# Minibinder design review: a SpoVT-AbrB domain-containing protein

The target is a SpoVT-AbrB domain-containing protein from Bacillota.

Target sequence: MSAIKVKSVKPLKNQILEVEFVNKEVKLYDVKQLFEEFEDYKLLMNDDIFNLVHVDCGGSAIVFNEDLDITEHELYENGVSQTKIVNKTLYKNGQGRIGSKINIPLGWIQHLGVTEEDQEIQLTFLGDKIIIQK

Starting binder: MIKVEVEGKILYAERSRSGLEIYLYTEDGEKYMSLMSKDKGSDPVTAEEVEKSIAIYKKRNPNTTIRLIEQ

The predicted pose of the binder on its target:
Amino acid sequence: MSAIKVKSVKPLKNQILEVEFVNKEVKLYDVKQLFEEFEDYKLLMNDDIFNLVHVDCGGSAIVFNEDLDITEHELYENGVSQTKIVNKTLYKNGQGRIGSKINIPLGWIQHLGVTEEDQEIQLTFLGDKIIIQK
Amino acid sequence: MIKVEVEGKILYAERSRSGLEIYLYTEDGEKYMSLMSKDKGSDPVTAEEVEKSIAIYKKRNPNTTIRLIEQ
């Protein structure tokens, strides 16, 4: 399948990018992983360049300046996959059972379109583990 | 034109605008994927450059079958 386009990008501390793709996946991409083999990217240690990042037209790349960009494919393949599972359990009370609630970092919940109070908690039972991820 | 086979699919290599990546296109002209390029180049990609980029790509993506098709 073709590479998944970038919807938004946000520079974080320590030369890490938060990258949202059009399929709603979010990955953290550390540009420092490029430095050993791809020396031109060492310029990104300069925050004045790093913080200029923006999504190019159509999401096919992120661009820092005329000479530095990274395509969506690199970001998707080599970003740290955030299998984000946000599950919101709306509550009622019946004494019998109460669905469990999950707290996820606020930024993750807001990213999924949950309002400040609207919580969508995700409980993933994999048989060998229960994912309660923050 | 330099050809690369990825997981059985034939792709055609072309340098990115910045020269820092090599785009792999389908026969229909759709960009399918890209390789980071160790040699920042400006002219049409060469087989040598593509081979180097494939080698680095394999180190970073060991589960992907990818090879240069030389002709």

All structures and outcomes here are computed predictions, not measurements.

## Trial 1: Met36Tyr

Predicted binding after Met36Tyr is far worse than that of the parent sequence, the best design so far. Met36, on the binder's fourth strand, lies against target Leu34, Phe38, Tyr41 and Glu74. With tyrosine there, the binder cannot be placed reliably, perhaps because a rigid ring does not fit where a flexible chain does. Met36 stays.

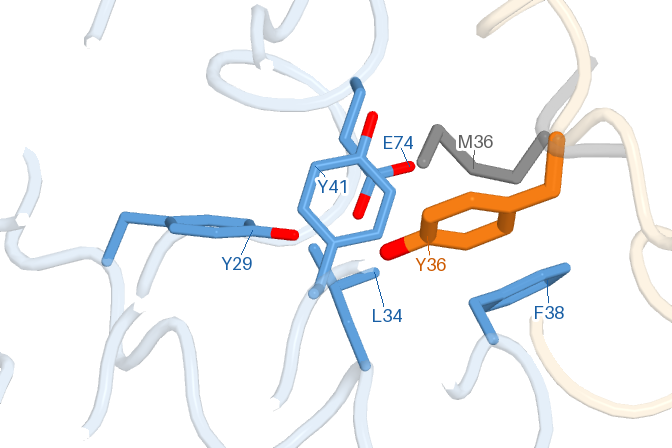
Met36Tyr laid onto the parent's pose, with the old side chain gray, the new one orange, and target Tyr29, Leu34, Phe38, Tyr41 and Glu74 blue. Each close-up shows one of several predicted models, with close polar atoms joined by dashes; the text goes by what most predictions agree on, which may be fewer bonds.

## Trial 2: Asn61Gln

The Asn61Gln variant is predicted to bind better. Asn61, in a binder loop, only grazes target Glu77, whereas glutamine rests against it and hydrogen bonds to target Asn78. The extra methylene probably brings the amide within reach. Gln61 enters the parent sequence.

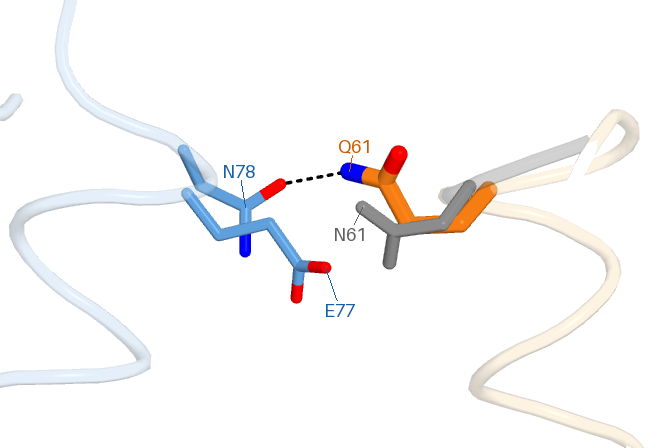
Asn61Gln beside target Glu77 and Asn78.

## Trial 3: Met36Thr

Met36Thr lowers predicted affinity. Threonine keeps the contact with target Phe38 but loses Leu34, Tyr41 and Glu74. A short, branched side chain seems unable to cover this largely hydrophobic patch. Although binder Lys40 gains a salt bridge to target Asp67, the edit is dropped.

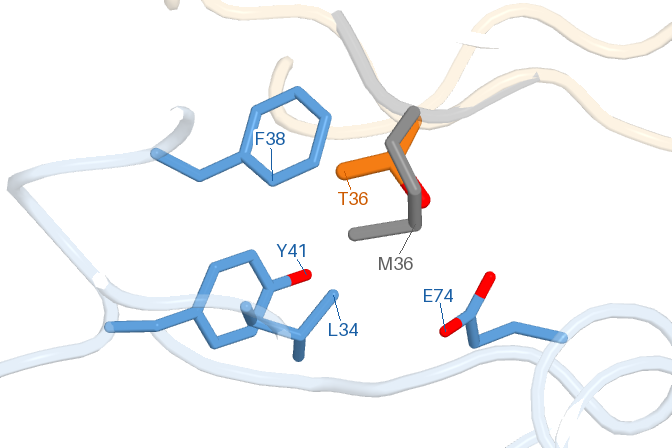
Met36Thr with target Leu34, Phe38, Tyr41 and Glu74.

## Trial 4: Leu20Gly/Tyr57Phe/Arg60Ser

For Leu20Gly/Tyr57Phe/Arg60Ser, binding is expected to fall sharply. In the parent sequence, loop residue Leu20 touches target Tyr41 and Leu68. On the binder's helix, Tyr57 hydrogen bonds to target Glu77, while Arg60 hydrogen bonds to target Gln33 and pairs with Glu74. The edits strip away the groups responsible, and no reliable complex emerges. Their separate effects are unresolved, and none is kept.

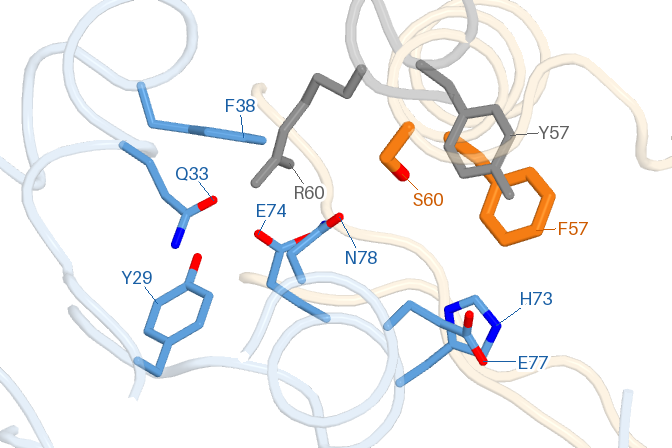
Arg60Ser and Tyr57Phe near target Gln33, Glu74 and Glu77.

## Trial 5: Ser34Glu

Ser34Glu leaves the design a weaker binder in the prediction. Ser34, on the binder's fourth strand, hydrogen bonds to target Thr71. Glutamate touches that threonine and bonds to the backbone of target His73, but brings a negative charge close to target Glu72. Repulsion and added bulk may both contribute. Ser34 stays.

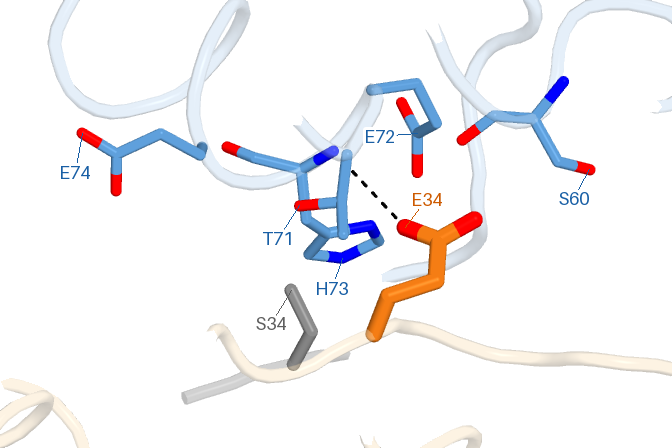
Ser34Glu beside target Thr71, Glu72 and His73.

## Trial 6: Arg60Glu

Modelled binding after Arg60Glu is much worse than that of the parent sequence. The arginine that engages target Gln33 and Glu74 becomes an acid, and the binder has no dependable placement. The likely cause is that attraction to target Glu74 turns into repulsion. Arg60 is retained.

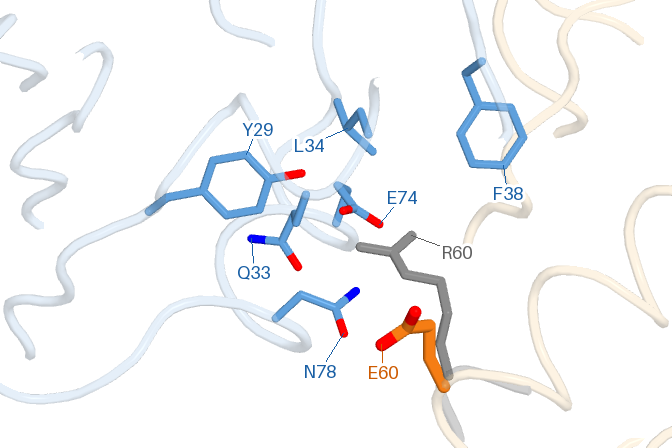
Arg60Glu laid onto the parent's pose, near target Gln33, Glu74 and Asn78.

## Trial 7: Glu21Trp

For the Glu21Trp variant, the computed interface is stronger. Glu21, on the binder's third strand, bonds to the backbone of target Thr71 but sits near the like charge of Asp69. Tryptophan spreads across target Leu34, Ile70, Thr71 and Glu74, and hydrogen bonds to Tyr41 and Asp69.

Binder Met36 shifts from target Tyr41 and Glu74 toward Glu37, and binder Ile56 loses target Phe38. Burying a large ring and relieving repulsion plausibly outweigh these losses. Trp21 is carried forward.

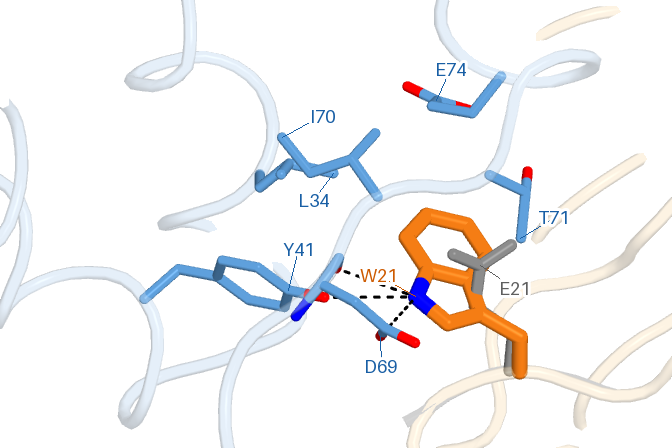
Glu21Trp among target Leu34, Tyr41, Asp69, Ile70, Thr71 and Glu74.

## Trial 8: Leu20Asn/Met33Ile/Ile56Pro

Together, Leu20Asn/Met33Ile/Ile56Pro reduce predicted affinity. Binder Asn20 gives up target Leu68 for hydrogen bonds to Tyr41, Asp69 and the Asp67 backbone, while binder Trp21 loses its bond to target Tyr41. Binder Ile33 scarcely reaches target His73, which methionine lies against. Binder Pro56 still touches target Glu37, but proline may strain the helix. Any of these could explain the decline, and all are discarded.

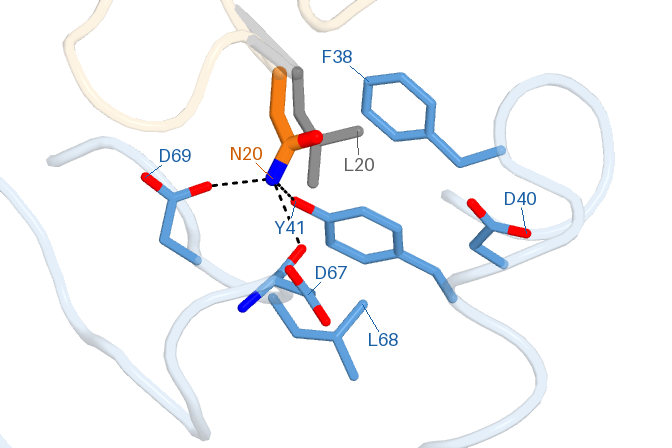
Leu20Asn with target Tyr41, Asp67, Leu68 and Asp69.

## Trial 9: Tyr57Leu

For Tyr57Leu, binding is expected to drop steeply. Binder Tyr57 both leans on and hydrogen bonds to target Glu77. Leucine makes no lasting contact, and binder Gln61 also loses its packing against that glutamate. The tyrosine appears to support this edge of the interface, although the roles of ring and hydroxyl are not separated. Tyr57 stays.

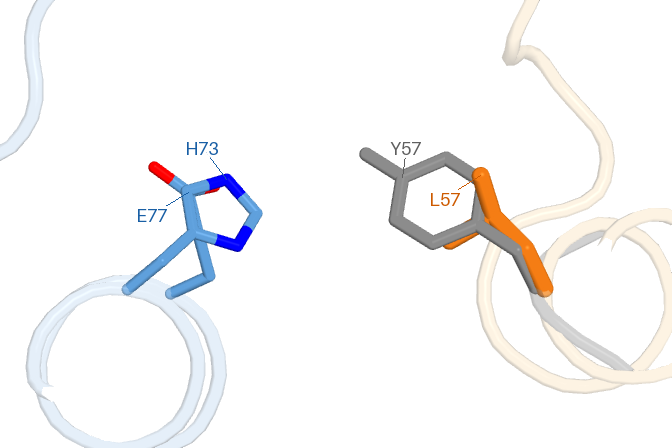
Tyr57Leu near target His73 and Glu77.

## Trial 10: Met36Leu

Met36Leu makes for a much weaker predicted binder. Binder Met36 now touches target Glu37 and Phe38, and leucine keeps only Glu37. Binder Lys38 loses its salt bridge to that glutamate, while binder Lys40 settles against target Phe38. Alongside the tyrosine and threonine results, this suggests that the site needs methionine's slender, unbranched shape, and that hydrophobicity alone is insufficient. The edit is dropped.

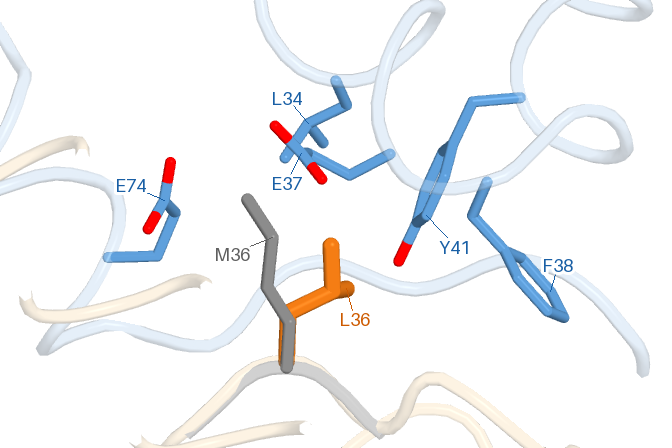
Met36Leu with target Leu34, Glu37 and Phe38.

## Trial 11: Leu20Arg

Predicted binding after Leu20Arg is better than that of the parent sequence. Leucine contacts target Tyr41 and Leu68, whereas arginine lies along target Phe38 and Tyr41 and forms a salt bridge with Asp40. A long chain with a positive tip seems well suited to aromatic rings bordered by an acid. Binder Trp21 also gains packing against target Phe38 and Asp69, though it loses its bond to Tyr41, and binder Lys40 pairs with target Asp67. Arg20 is kept.

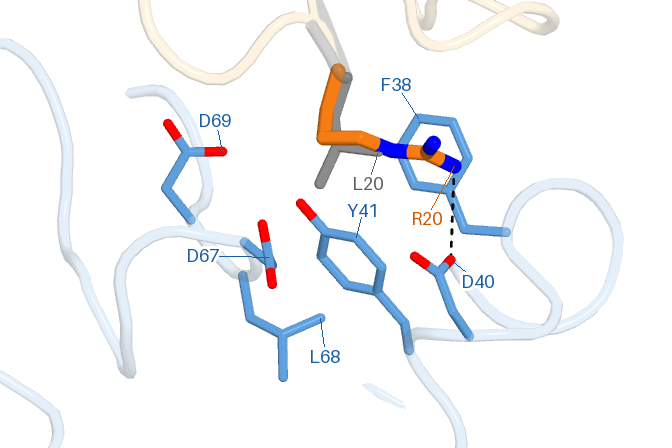
Leu20Arg beside target Phe38, Asp40, Tyr41 and Leu68.

## Trial 12: Trp21Phe/Met33Phe/Met36Tyr

The Trp21Phe/Met33Phe/Met36Tyr variant is computed to bind far worse. Binder Phe21 still touches target Asp69, Ile70 and Thr71, but lacks tryptophan's hydrogen bonds and its reach to Leu34, Phe38 and Glu74, which binder Tyr36 now contacts. Binder Phe33 keeps target His73, while binder Tyr23 loses its packing and Ser34 its hydrogen bond at target Thr71. Tyr36 is suspect from its earlier trial, but losing the indole may matter too. None is kept.

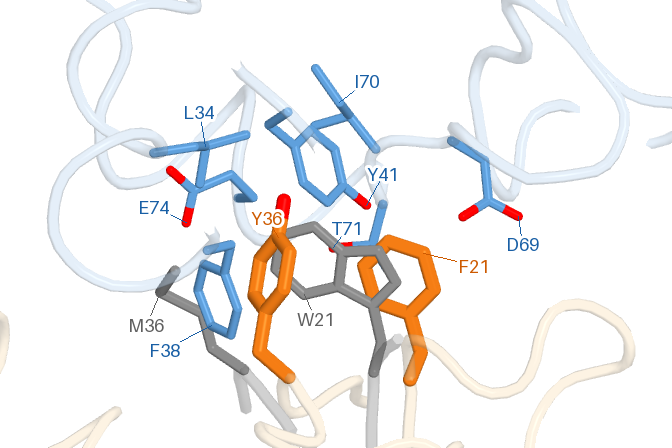
Trp21Phe and Met36Tyr with target Leu34, Phe38, Asp69, Thr71 and Glu74.

## Trial 13: Lys38Arg

Lys38Arg keeps predicted affinity about the same. Lys38, in a binder loop, forms a salt bridge with target Glu37, while arginine finds no stable partner. That bridge therefore seems to contribute little. The parent sequence retains lysine.

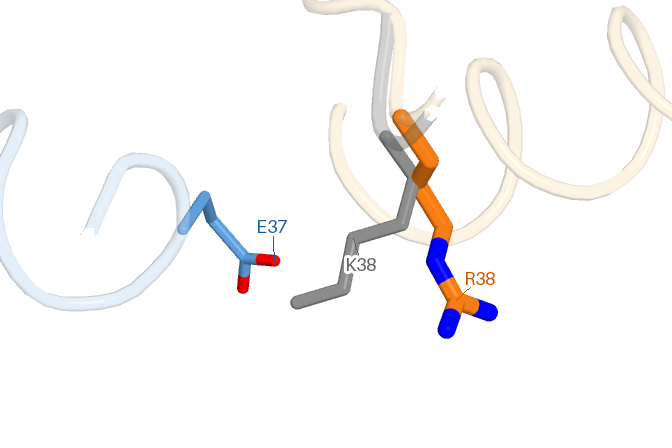
Lys38Arg near target Glu37.

## Trial 14: Ser34Tyr

For Ser34Tyr, binding is expected to fall a long way. Binder Ser34 hydrogen bonds to target Thr71 and makes a backbone bond with His73. Tyrosine trades these for bonds to target Glu74 and Asn78, but binder Met33 loses target His73 and binder Tyr57 loses target Glu77. As with glutamate, a larger side chain appears to disturb a close fit, despite its new contacts. Ser34 stays.

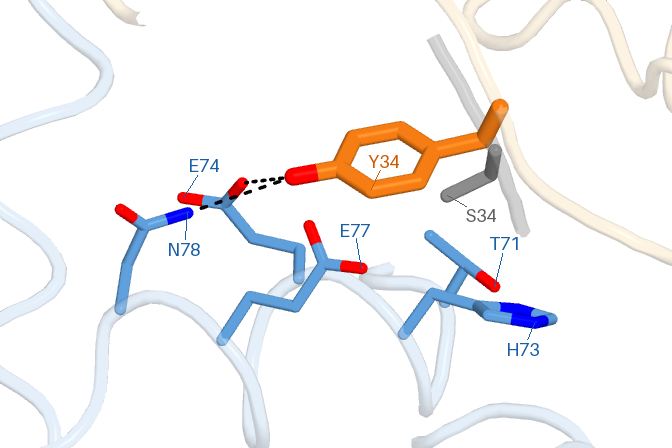
Ser34Tyr among target Thr71, His73, Glu74, Glu77 and Asn78.

## Trial 15: Arg20Glu/Tyr23Ile/Arg60Asp

Arg20Glu/Tyr23Ile/Arg60Asp leaves a far weaker binder, as modelled. Binder Glu20 faces target Asp40 with a like charge in place of a salt bridge. Binder Ile23 largely loses tyrosine's contact with target Thr71, and binder Asp60 holds neither target Gln33 nor Glu74. Reversing charges against an acidic surface is the probable cost, though the edits are not separated. All are dropped.

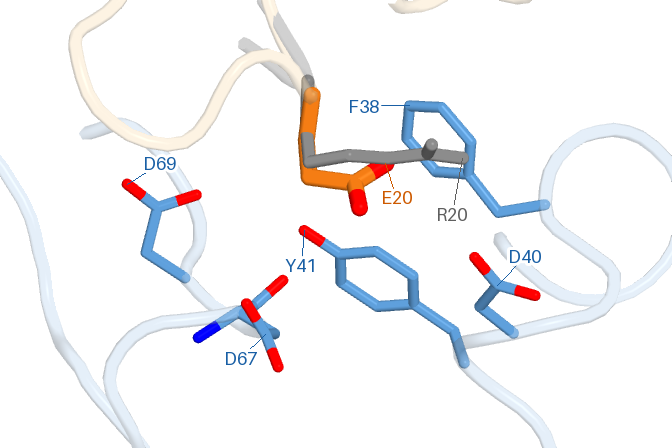
Arg20Glu beside target Phe38, Asp40 and Tyr41.

## Trial 16: Tyr23Arg/Glu30Pro/Lys31Ser

Computed binding after Tyr23Arg/Glu30Pro/Lys31Ser is better than that of the parent sequence. Arg23, on the binder's third strand, preserves the contact with target Thr71 and adds a salt bridge to Glu72 and a hydrogen bond to the Ser60 backbone. Binder Arg17 gains a salt bridge to target Asp56. Binder loop positions 30 and 31 have little target contact before or after. The contacts point to Arg23, but the loop edits could also help, and the whole set is carried forward.

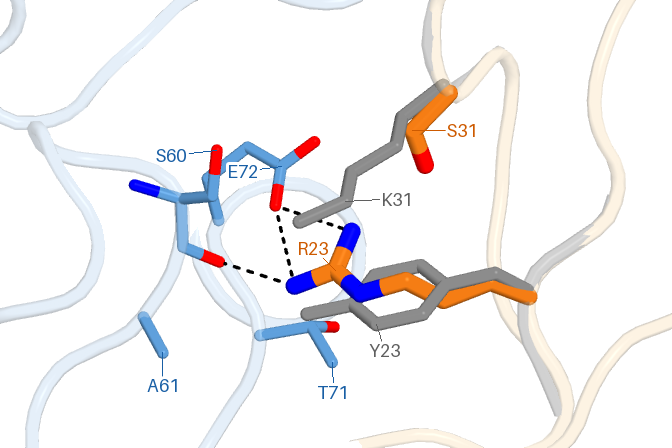
Tyr23Arg and Lys31Ser with target Ser60, Ala61, Thr71 and Glu72.

## Trial 17: Tyr32Ala

The Tyr32Ala variant is predicted to bind about as well as the parent sequence. Either residue touches target Met1 from the binder's fourth strand, so the ring appears dispensable. Binder Trp21 loses its packing against target Asp69 without evident cost. Tyr32 stays.

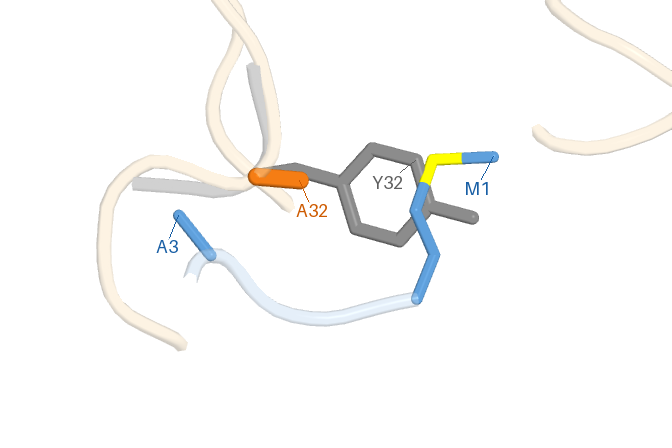
Tyr32Ala near target Met1 and Ala3.

## The resulting design

The best design comes from trial 16 and carries Leu20Arg/Glu21Trp/Tyr23Arg/Glu30Pro/Lys31Ser/Asn61Gln. It is predicted to bind far better than the starting binder, with a confidently modelled interface.

Final sequence: MIKVEVEGKILYAERSRSGRWIRLYTEDGPSYMSLMSKDKGSDPVTAEEVEKSIAIYKKRQPNTTIRLIEQ

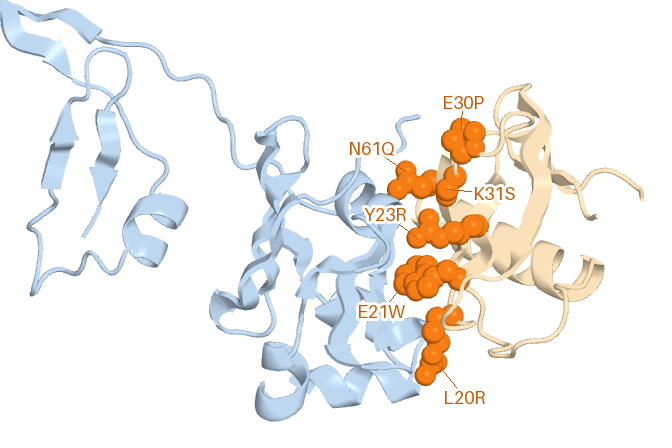
The final complex, with the target pale blue, the binder pale orange and side chains that differ from the start as orange spheres.

## What this target wants

The predictions favor close packing on target Leu34, Phe38 and the strand around Thr71. On the binder, that means a broad, hydrogen-bonding tryptophan at 21, a flexible methionine at 36 and a small serine at 34.

Around this core, they favor positive charge: binder arginines at 20, 23 and 60 meet target Asp40, Glu72 and Glu74 respectively, although Arg23 is tested only alongside other edits. Binder Tyr57 and Gln61 supply long, hydrogen-bonding side chains for target Glu77 and Asn78. Binder positions 32 and 38 tolerate the substitutions tried.

On the binder, the predictions argue against acids at 21, 34 and 60, and probably at 20. They also disfavor branched or aromatic replacements for Met36, leucine at 57, and bulk at 34, even when it brings new hydrogen bonds.